User: The target is an Actinomycetes transcriptional regulator, possibly just one domain of it.

Target sequence: MAADEPRPAPPGAGYAANRPYFVADTLDDLHGPTSGVVHLDARLDWSGEPVYDLDDPIELAYLYEVVLREGSRHEEFARWLDRPTLIRLWPTLFLPARVRALWERTFPVLAHEAPRTAAAG

Starting nanobody, numbered sequentially along the chain: EVQLVESGGGLVQPGGSLRLSCVGSGRISDYAVTGWYRQAPGQEPEFLARIFQSGRTNYADSVKGRFTISRDLAKSTVYLQMDYLKPEDTAVYYCNAYLLGRGGDAWGQGTQVTVSS

In silico complex, binder last:
Amino acid sequence: MAADEPRPAPPGAGYAANRPYFVADTLDDLHGPTSGVVHLDARLDWSGEPVYDLDDPIELAYLYEVVLREGSRHEEFARWLDRPTLIRLWPTLFLPARVRALWERTFPVLAHEAPRTAAAG
Amino acid sequence: EVQLVESGGGLVQPGGSLRLSCVGSGRISDYAVTGWYRQAPGQEPEFLARIFQSGRTNYADSVKGRFTISRDLAKSTVYLQMDYLKPEDTAVYYCNAYLLGRGGDAWGQGTQVTVSS
């Protein structure tokens, strides 16, 4: 293997990562839920309707990663993401490089507000 | 690197059952999420089920009530019990594991499930 891929090529989902990614129009509209149990919109997870417990930090981070990867419209980002929460989580989220670059280029606060080094709090 | 190995696929009659297994190279409790997807020829991958580190589960509507995800932490294994199988369940089934902060998903090699009379 010449240039090693960071992981095995998934069965279409990973190669579908060439698909377009989108960004919110503004962070000021992001007033999504920050706690409790939510039911993610079928538009974001067509194959299922997952229930997320936002009081669990793992589920909260996972939801943010799903919405950032799968969202295609400002209204979807605004419905599910909360601005202060997004800024706080941003340095720890695992996102495709294209998603991270797009959002940081559009909203420089995401690149500047979070510590980059000691990840554990 | 996390490695996942699926097993348990095969040929089964409509109405039958299968149990898929996915063994991870690390402790399954270290994964934020593990889950199952499937892909039929010429179609996009379809989410089926996931289990979070806490033990909470989510299911796709298409399989809710027929498929059950579970895990055995001692064996580092995630299972997909599939009941009342239909021809449209024919696909390659993949397990997936996700570690927060680690660079994304790991995928198994896939196991074929064929539902045919």

Advisor: Every structure here, and every gain, loss or lack of change in binding, is a computed estimate rather than a measurement.

User: What do Y98→L and L100→G do in the nanobody's CDR3?

Advisor: The starting design has no reliable pose, so neither old residue has known contacts. The variant ranks lower and is also unplaced, leaving the drop unexplained. The start remains the baseline.

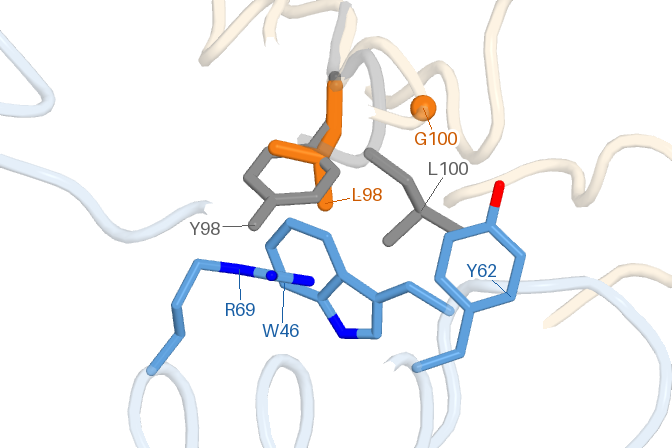
Y98→L and L100→G, superimposed near target W46, Y62 and R69, with old side chains gray, new ones orange and target residues blue. In every panel, a dashed line is a polar contact in that particular model; the description keeps to bonds found in a majority of the models.

User: How about F52→M in CDR2 with L100→R?

Advisor: Again, the old residues have no assignable partners. Predicted affinity falls, and no dependable pose emerges to show why.

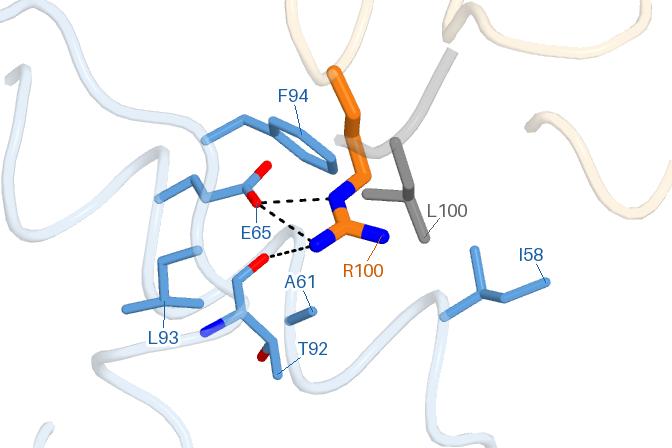
L100→R near target I58, A61, E65 and F94.

User: What about A32→R in CDR1 and R56→L in CDR2?

Advisor: Neither starts with known contacts. This variant scores below the baseline. In effect it moves a positive charge between loops, but its position on the target stays uncertain.

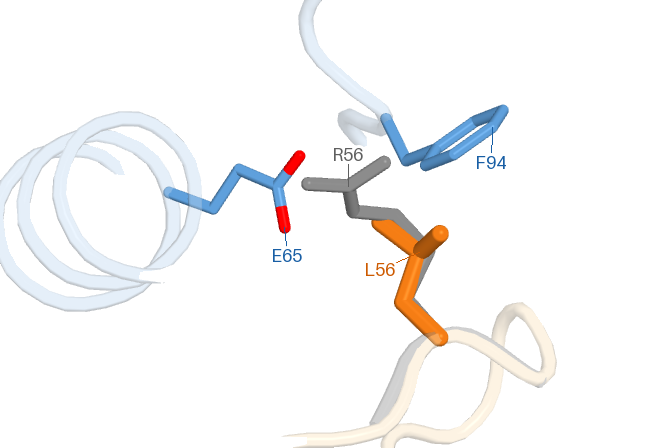
R56→L, with the designs superimposed, near target E65 and F94.

User: Suppose V33→F in CDR1 is paired with N58→K in CDR2?

Advisor: What V33 and N58 touch is unknown. The variant is expected to be a weaker binder, and the added bulk and charge bring no trustworthy pose.

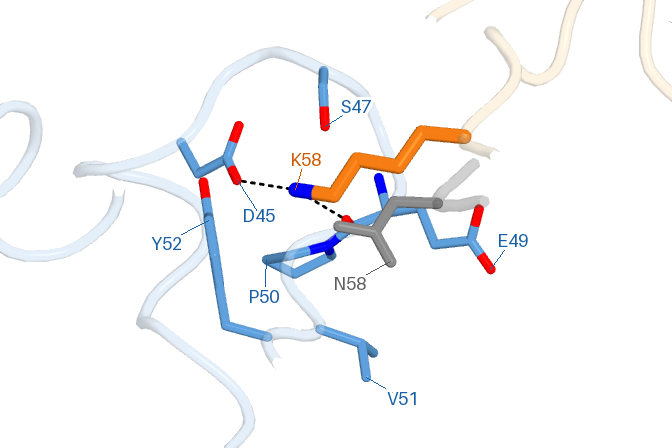
N58→K near target D45, E49, V51 and Y52.

User: And L100→E with G101→Y?

Advisor: These CDR3 neighbors have no established contacts either. The pair is predicted to diminish binding, again with no settled interface to interpret.

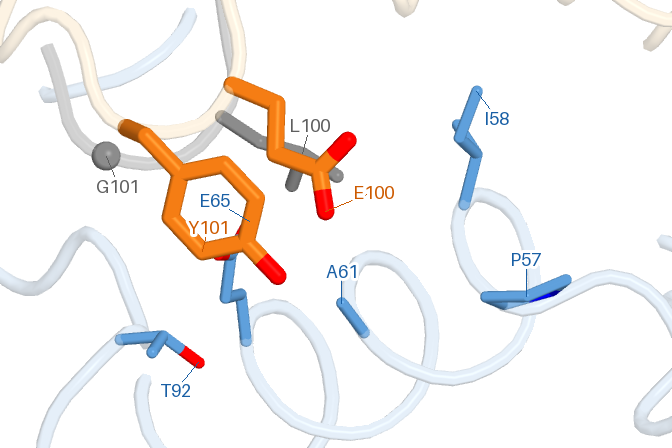
L100→E and G101→Y near target I58, A61, E65 and T92.

User: What happens with Y98→G and G104→A?

Advisor: Both lie in CDR3, their partners unknown. The variant ranks lower. Glycine adds flexibility at one position while alanine reduces it at the other, but without a credible pose the cause is unclear.

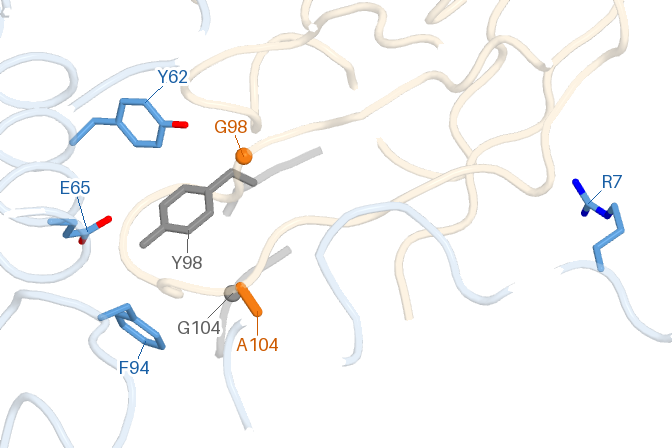
Y98→G and G104→A near target R7, Y62, E65 and F94.

User: How do N58→D in CDR2 and D105→Y in CDR3 fare?

Advisor: Neither old residue can be placed against the target. Predicted affinity rises, and this variant becomes the baseline. A confident pose appears, with D58 hydrogen-bonding to the backbone of target V51, and Y105 both resting on and hydrogen-bonding to target Y62. Each loop plausibly gains an anchor, though the credit cannot be divided.

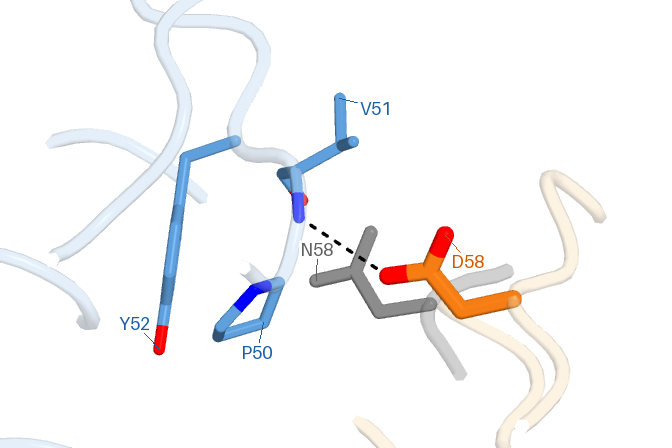
N58→D near target P50, V51 and Y52.

User: What do R56→I and L100→V do to that baseline?

Advisor: R56 forms a salt bridge with target E59, lies against target V51 and hydrogen-bonds to its backbone. L100 rests on target I58, A61 and Y62. The variant scores far below the baseline and loses its defined pose. Isoleucine cannot replace arginine's polar interactions, and valine has less reach than leucine, so either could be responsible.

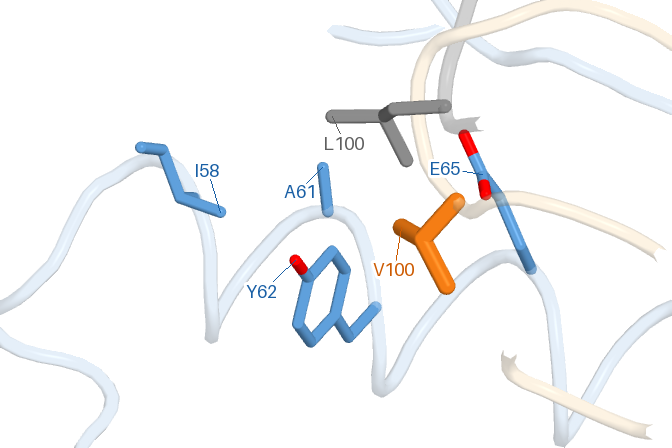
L100→V near target I58, A61, Y62 and E65.

User: What about F52→W with Y98→H?

Advisor: F52 sits against target E59 and Y62. Y98 contacts target Y62, E65 and R69, hydrogen-bonding to the latter two. The pair is predicted to boost binding greatly, giving a new baseline.

W52 keeps the old contacts and also reaches target Y52 and I58, so its larger ring probably fills this patch better. H98 retains target Y62 and the bond to E65, but loses R69. Elsewhere, binder R102 gains a bond to the backbone of target P91, while Y105 gives up its bond to target Y62 and picks up P6. Binder R50 loses a salt bridge to target D45. With so much changing, neither substitution can take sole credit.

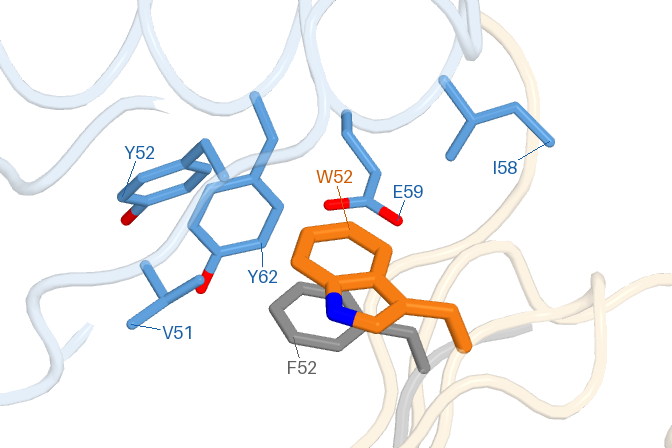
F52→W among target V51, Y52, I58, E59 and Y62.

User: And A32→Y with R102→L?

Advisor: A32 only grazes target I58. R102, in CDR3, bonds to the backbone of target P91, despite lying near the like-charged target R100. Predicted affinity falls sharply. Y32 settles against target I58, but L102 finds no lasting partner, binder L100 loses target I58, and Y105 loses target F94. Arginine may help hold CDR3 in place, or the new tyrosine may displace L100.

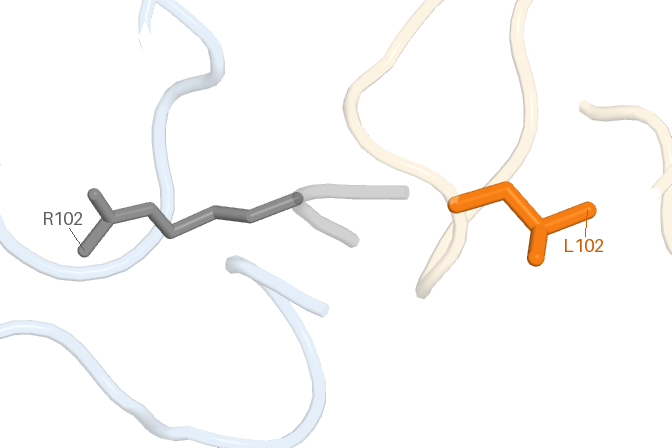
R102→L, with the designs superimposed and no target residue close enough to draw.

User: What comes of Y59→V in CDR2 together with L100→R?

Advisor: Y59 brushes target E49, and L100 leans on target I58. This variant ranks lower. V59 has no persistent contact, and the new arginine scarcely reaches target I58, a nonpolar partner that probably suits leucine better. Binder R102 and W107 also lose their backbone bonds to target P91 and R7, suggesting a wider loosening.

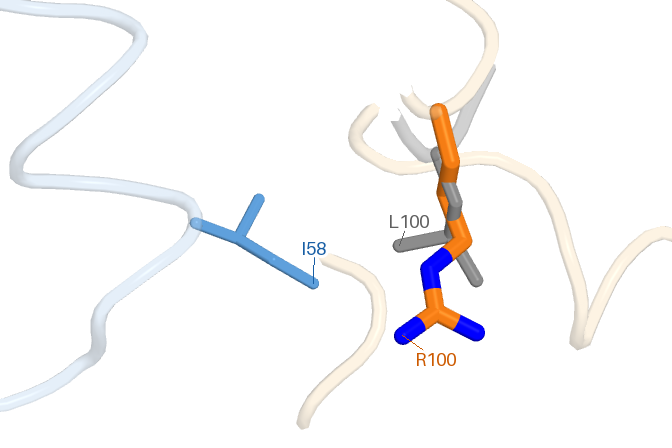
L100→R beside target I58.

User: How about W52→H and R102→W?

Advisor: W52 covers target Y52, I58, E59 and Y62, while R102 bonds to the backbone of target P91. The variant is expected to be a much weaker binder, and it has no reliable pose. Histidine offers a smaller, more polar surface, and tryptophan lacks arginine's flexible reach, so two anchors may be disturbed together.

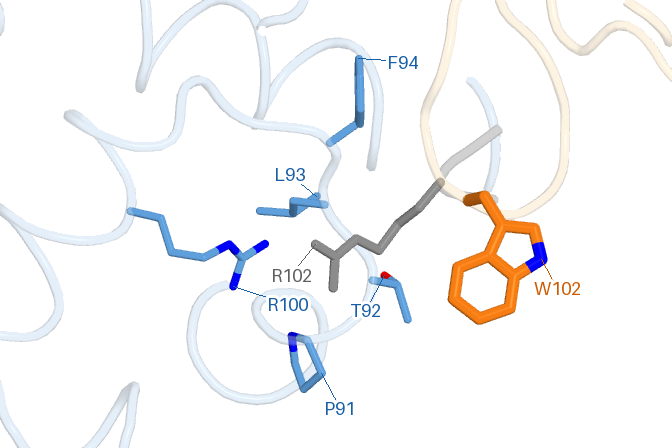
R102→W, with the designs superimposed, near target P91, T92, F94 and R100.

User: What do I28→L in CDR1 and H98→K do?

Advisor: I28 has no steady partner. H98 lies against target Y62 and hydrogen-bonds to target E65. The variant scores above the baseline and replaces it. L28 still makes no regular contact, while K98 touches target Y62 and F94 and forms a salt bridge with E65. Lysine seems well matched, with a hydrocarbon stem for the rings and a positive tip for the acid, although an indirect effect of L28 remains possible.

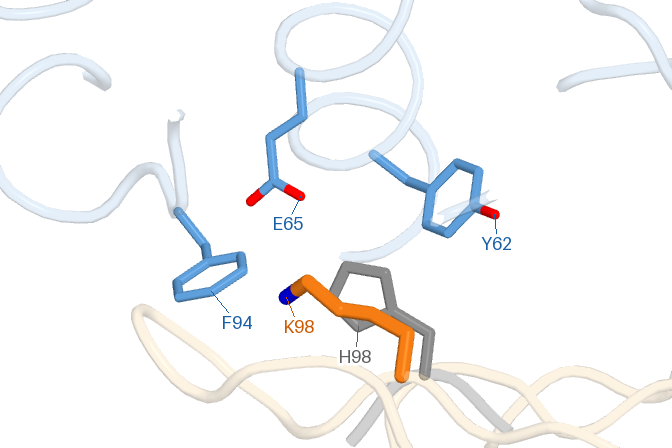
H98→K among target Y62, E65 and F94.

User: What about K98→Y with R102→S?

Advisor: K98 holds that salt bridge and both ring contacts. R102 bonds to the backbone of target P91, and now also rests on target T92 with a bond between their backbones. Predicted affinity falls. Y98 keeps target F94 and hydrogen-bonds to E65, but lacks the charge for a salt bridge, while the short S102 loses its hold. The pose shifts, and binder framework residues P45 and Y94 lose contacts with target P10, P11 and A13. Both substitutions plausibly contribute.

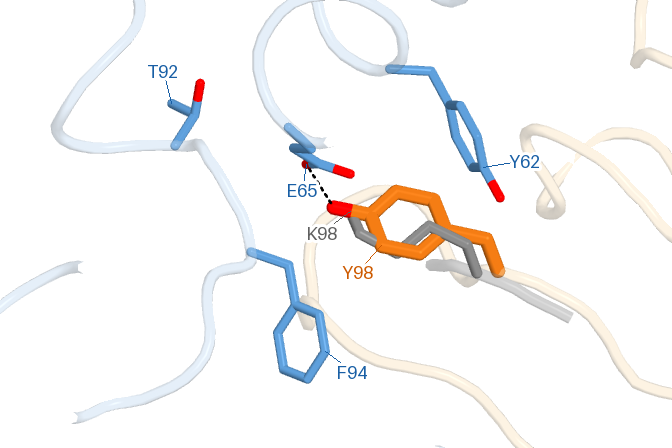
K98→Y near target Y62, E65, T92 and F94.

User: And W52→F with K98→A?

Advisor: W52 spans target Y52, I58, E59 and Y62, and K98 touches target Y62 and F94 while pairing with E65. This variant ranks far lower. F52 keeps only target E59, and A98 only target Y62. Binder R50 regains its salt bridge to target D45, but contacts with target R7, P8 and A13 slip. Shrinking both side chains probably leaves the target's helix poorly covered.

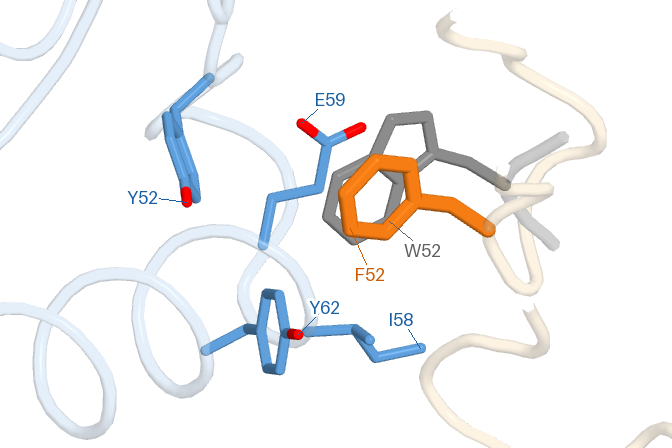
W52→F near target Y52, I58, E59 and Y62.

User: What is the effect of G103→Y and Y105→L in CDR3?

Advisor: G103 just skims target F94, whereas Y105 nestles against target P6, R7, P8 and F94. The substitutions are predicted to diminish binding. The nanobody adopts a different pose, with Y103 on target V37, V51, Y52 and D53, and L105 on target I58 and E59. The original arrangement may need a ring at 105, little bulk at 103, or both.

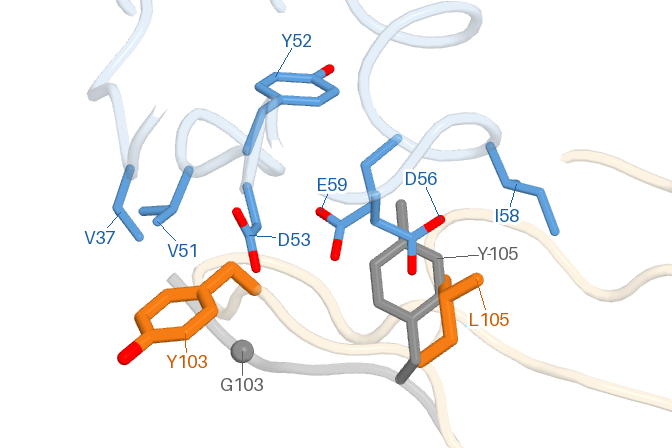
G103→Y and Y105→L, with the designs superimposed, near target V37, V51, Y52, D53, I58 and E59.

User: How do R102→Y and Y105→G compare?

Advisor: R102 engages target P91 and T92, and Y105 lies on target P6 through P8 and F94. The variant scores below the baseline. Y102 preserves a bond to the backbone of target P91 but loses T92, and G105 makes no stable contact. Removing the ring likely costs useful packing, since aromatics sit well against prolines, though the change at 102 may matter too.

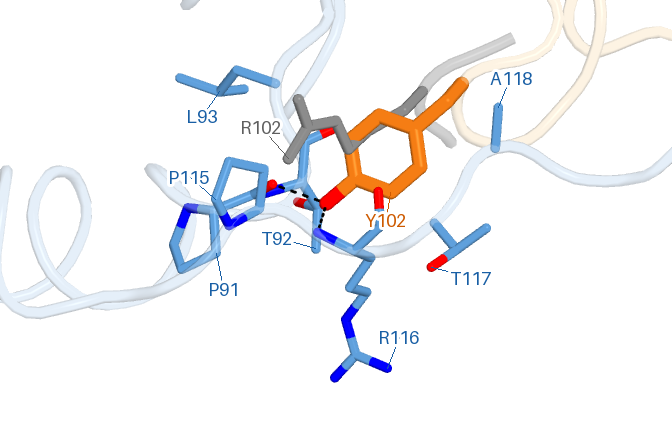
R102→Y near target P91, T92 and L93.

User: What about R50→K in CDR2 with K98→R?

Advisor: R50 bonds to the backbone of target V51 and rests on target Y52. K98 contacts target Y62, F94 and E65. The variant is expected to be a weaker binder. R98 keeps the same partners, salt bridge included, but K50 only brushes target P50, V51 and Y52, and binder R102 no longer rests on target T92. Arginine's flat, hydrogen-bonding head may fit position 50 better, although the substitutions are not tested separately.

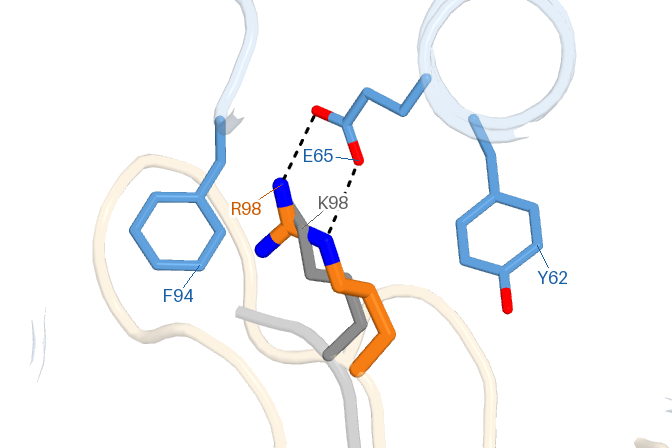
K98→R among target Y62, E65 and F94.

User: Which design comes out best overall?

Advisor: The one carrying I28→L, F52→W, N58→D, Y98→K and D105→Y. It ranks far higher than the start and has a confidently predicted interface.

Its sequence is: EVQLVESGGGLVQPGGSLRLSCVGSGRLSDYAVTGWYRQAPGQEPEFLARIWQSGRTDYADSVKGRFTISRDLAKSTVYLQMDYLKPEDTAVYYCNAKLLGRGGYAWGQGTQVTVSS

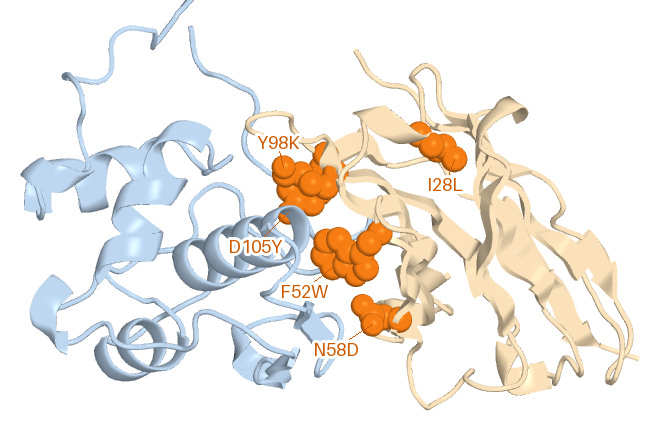
The whole final complex, with the target pale blue, the nanobody pale orange and side chains that differ from the start as orange spheres.

User: What does this target want from a binder?

Advisor: The predictions favor broad coverage of the target helix bearing I58, E59, Y62 and E65. On the binder, that means a large aromatic at 52, a nonpolar leucine at 100, and long, positive side chains at 56 and 98, where arginine pairs with target E59 and lysine with target E65.

Around that core, they favor binder R50 against target V51 and Y52, binder R102 reaching target P91 and T92, and an aromatic at 105 against the target's proline-rich N-terminal loop and F94. The nanobody's framework contributes too, with Y37, P45, Y94 and W107 lining that same loop. Binder L28 and D58 are carried along without steady contacts in the final model.

The predictions discourage shrinking positions 52, 98 or 105, putting a charge at 100, or replacing the arginines at 50, 56 and 102, even when charge is conserved, as with lysine at 50. Because every variant changes two residues, these preferences are inferences from paired substitutions.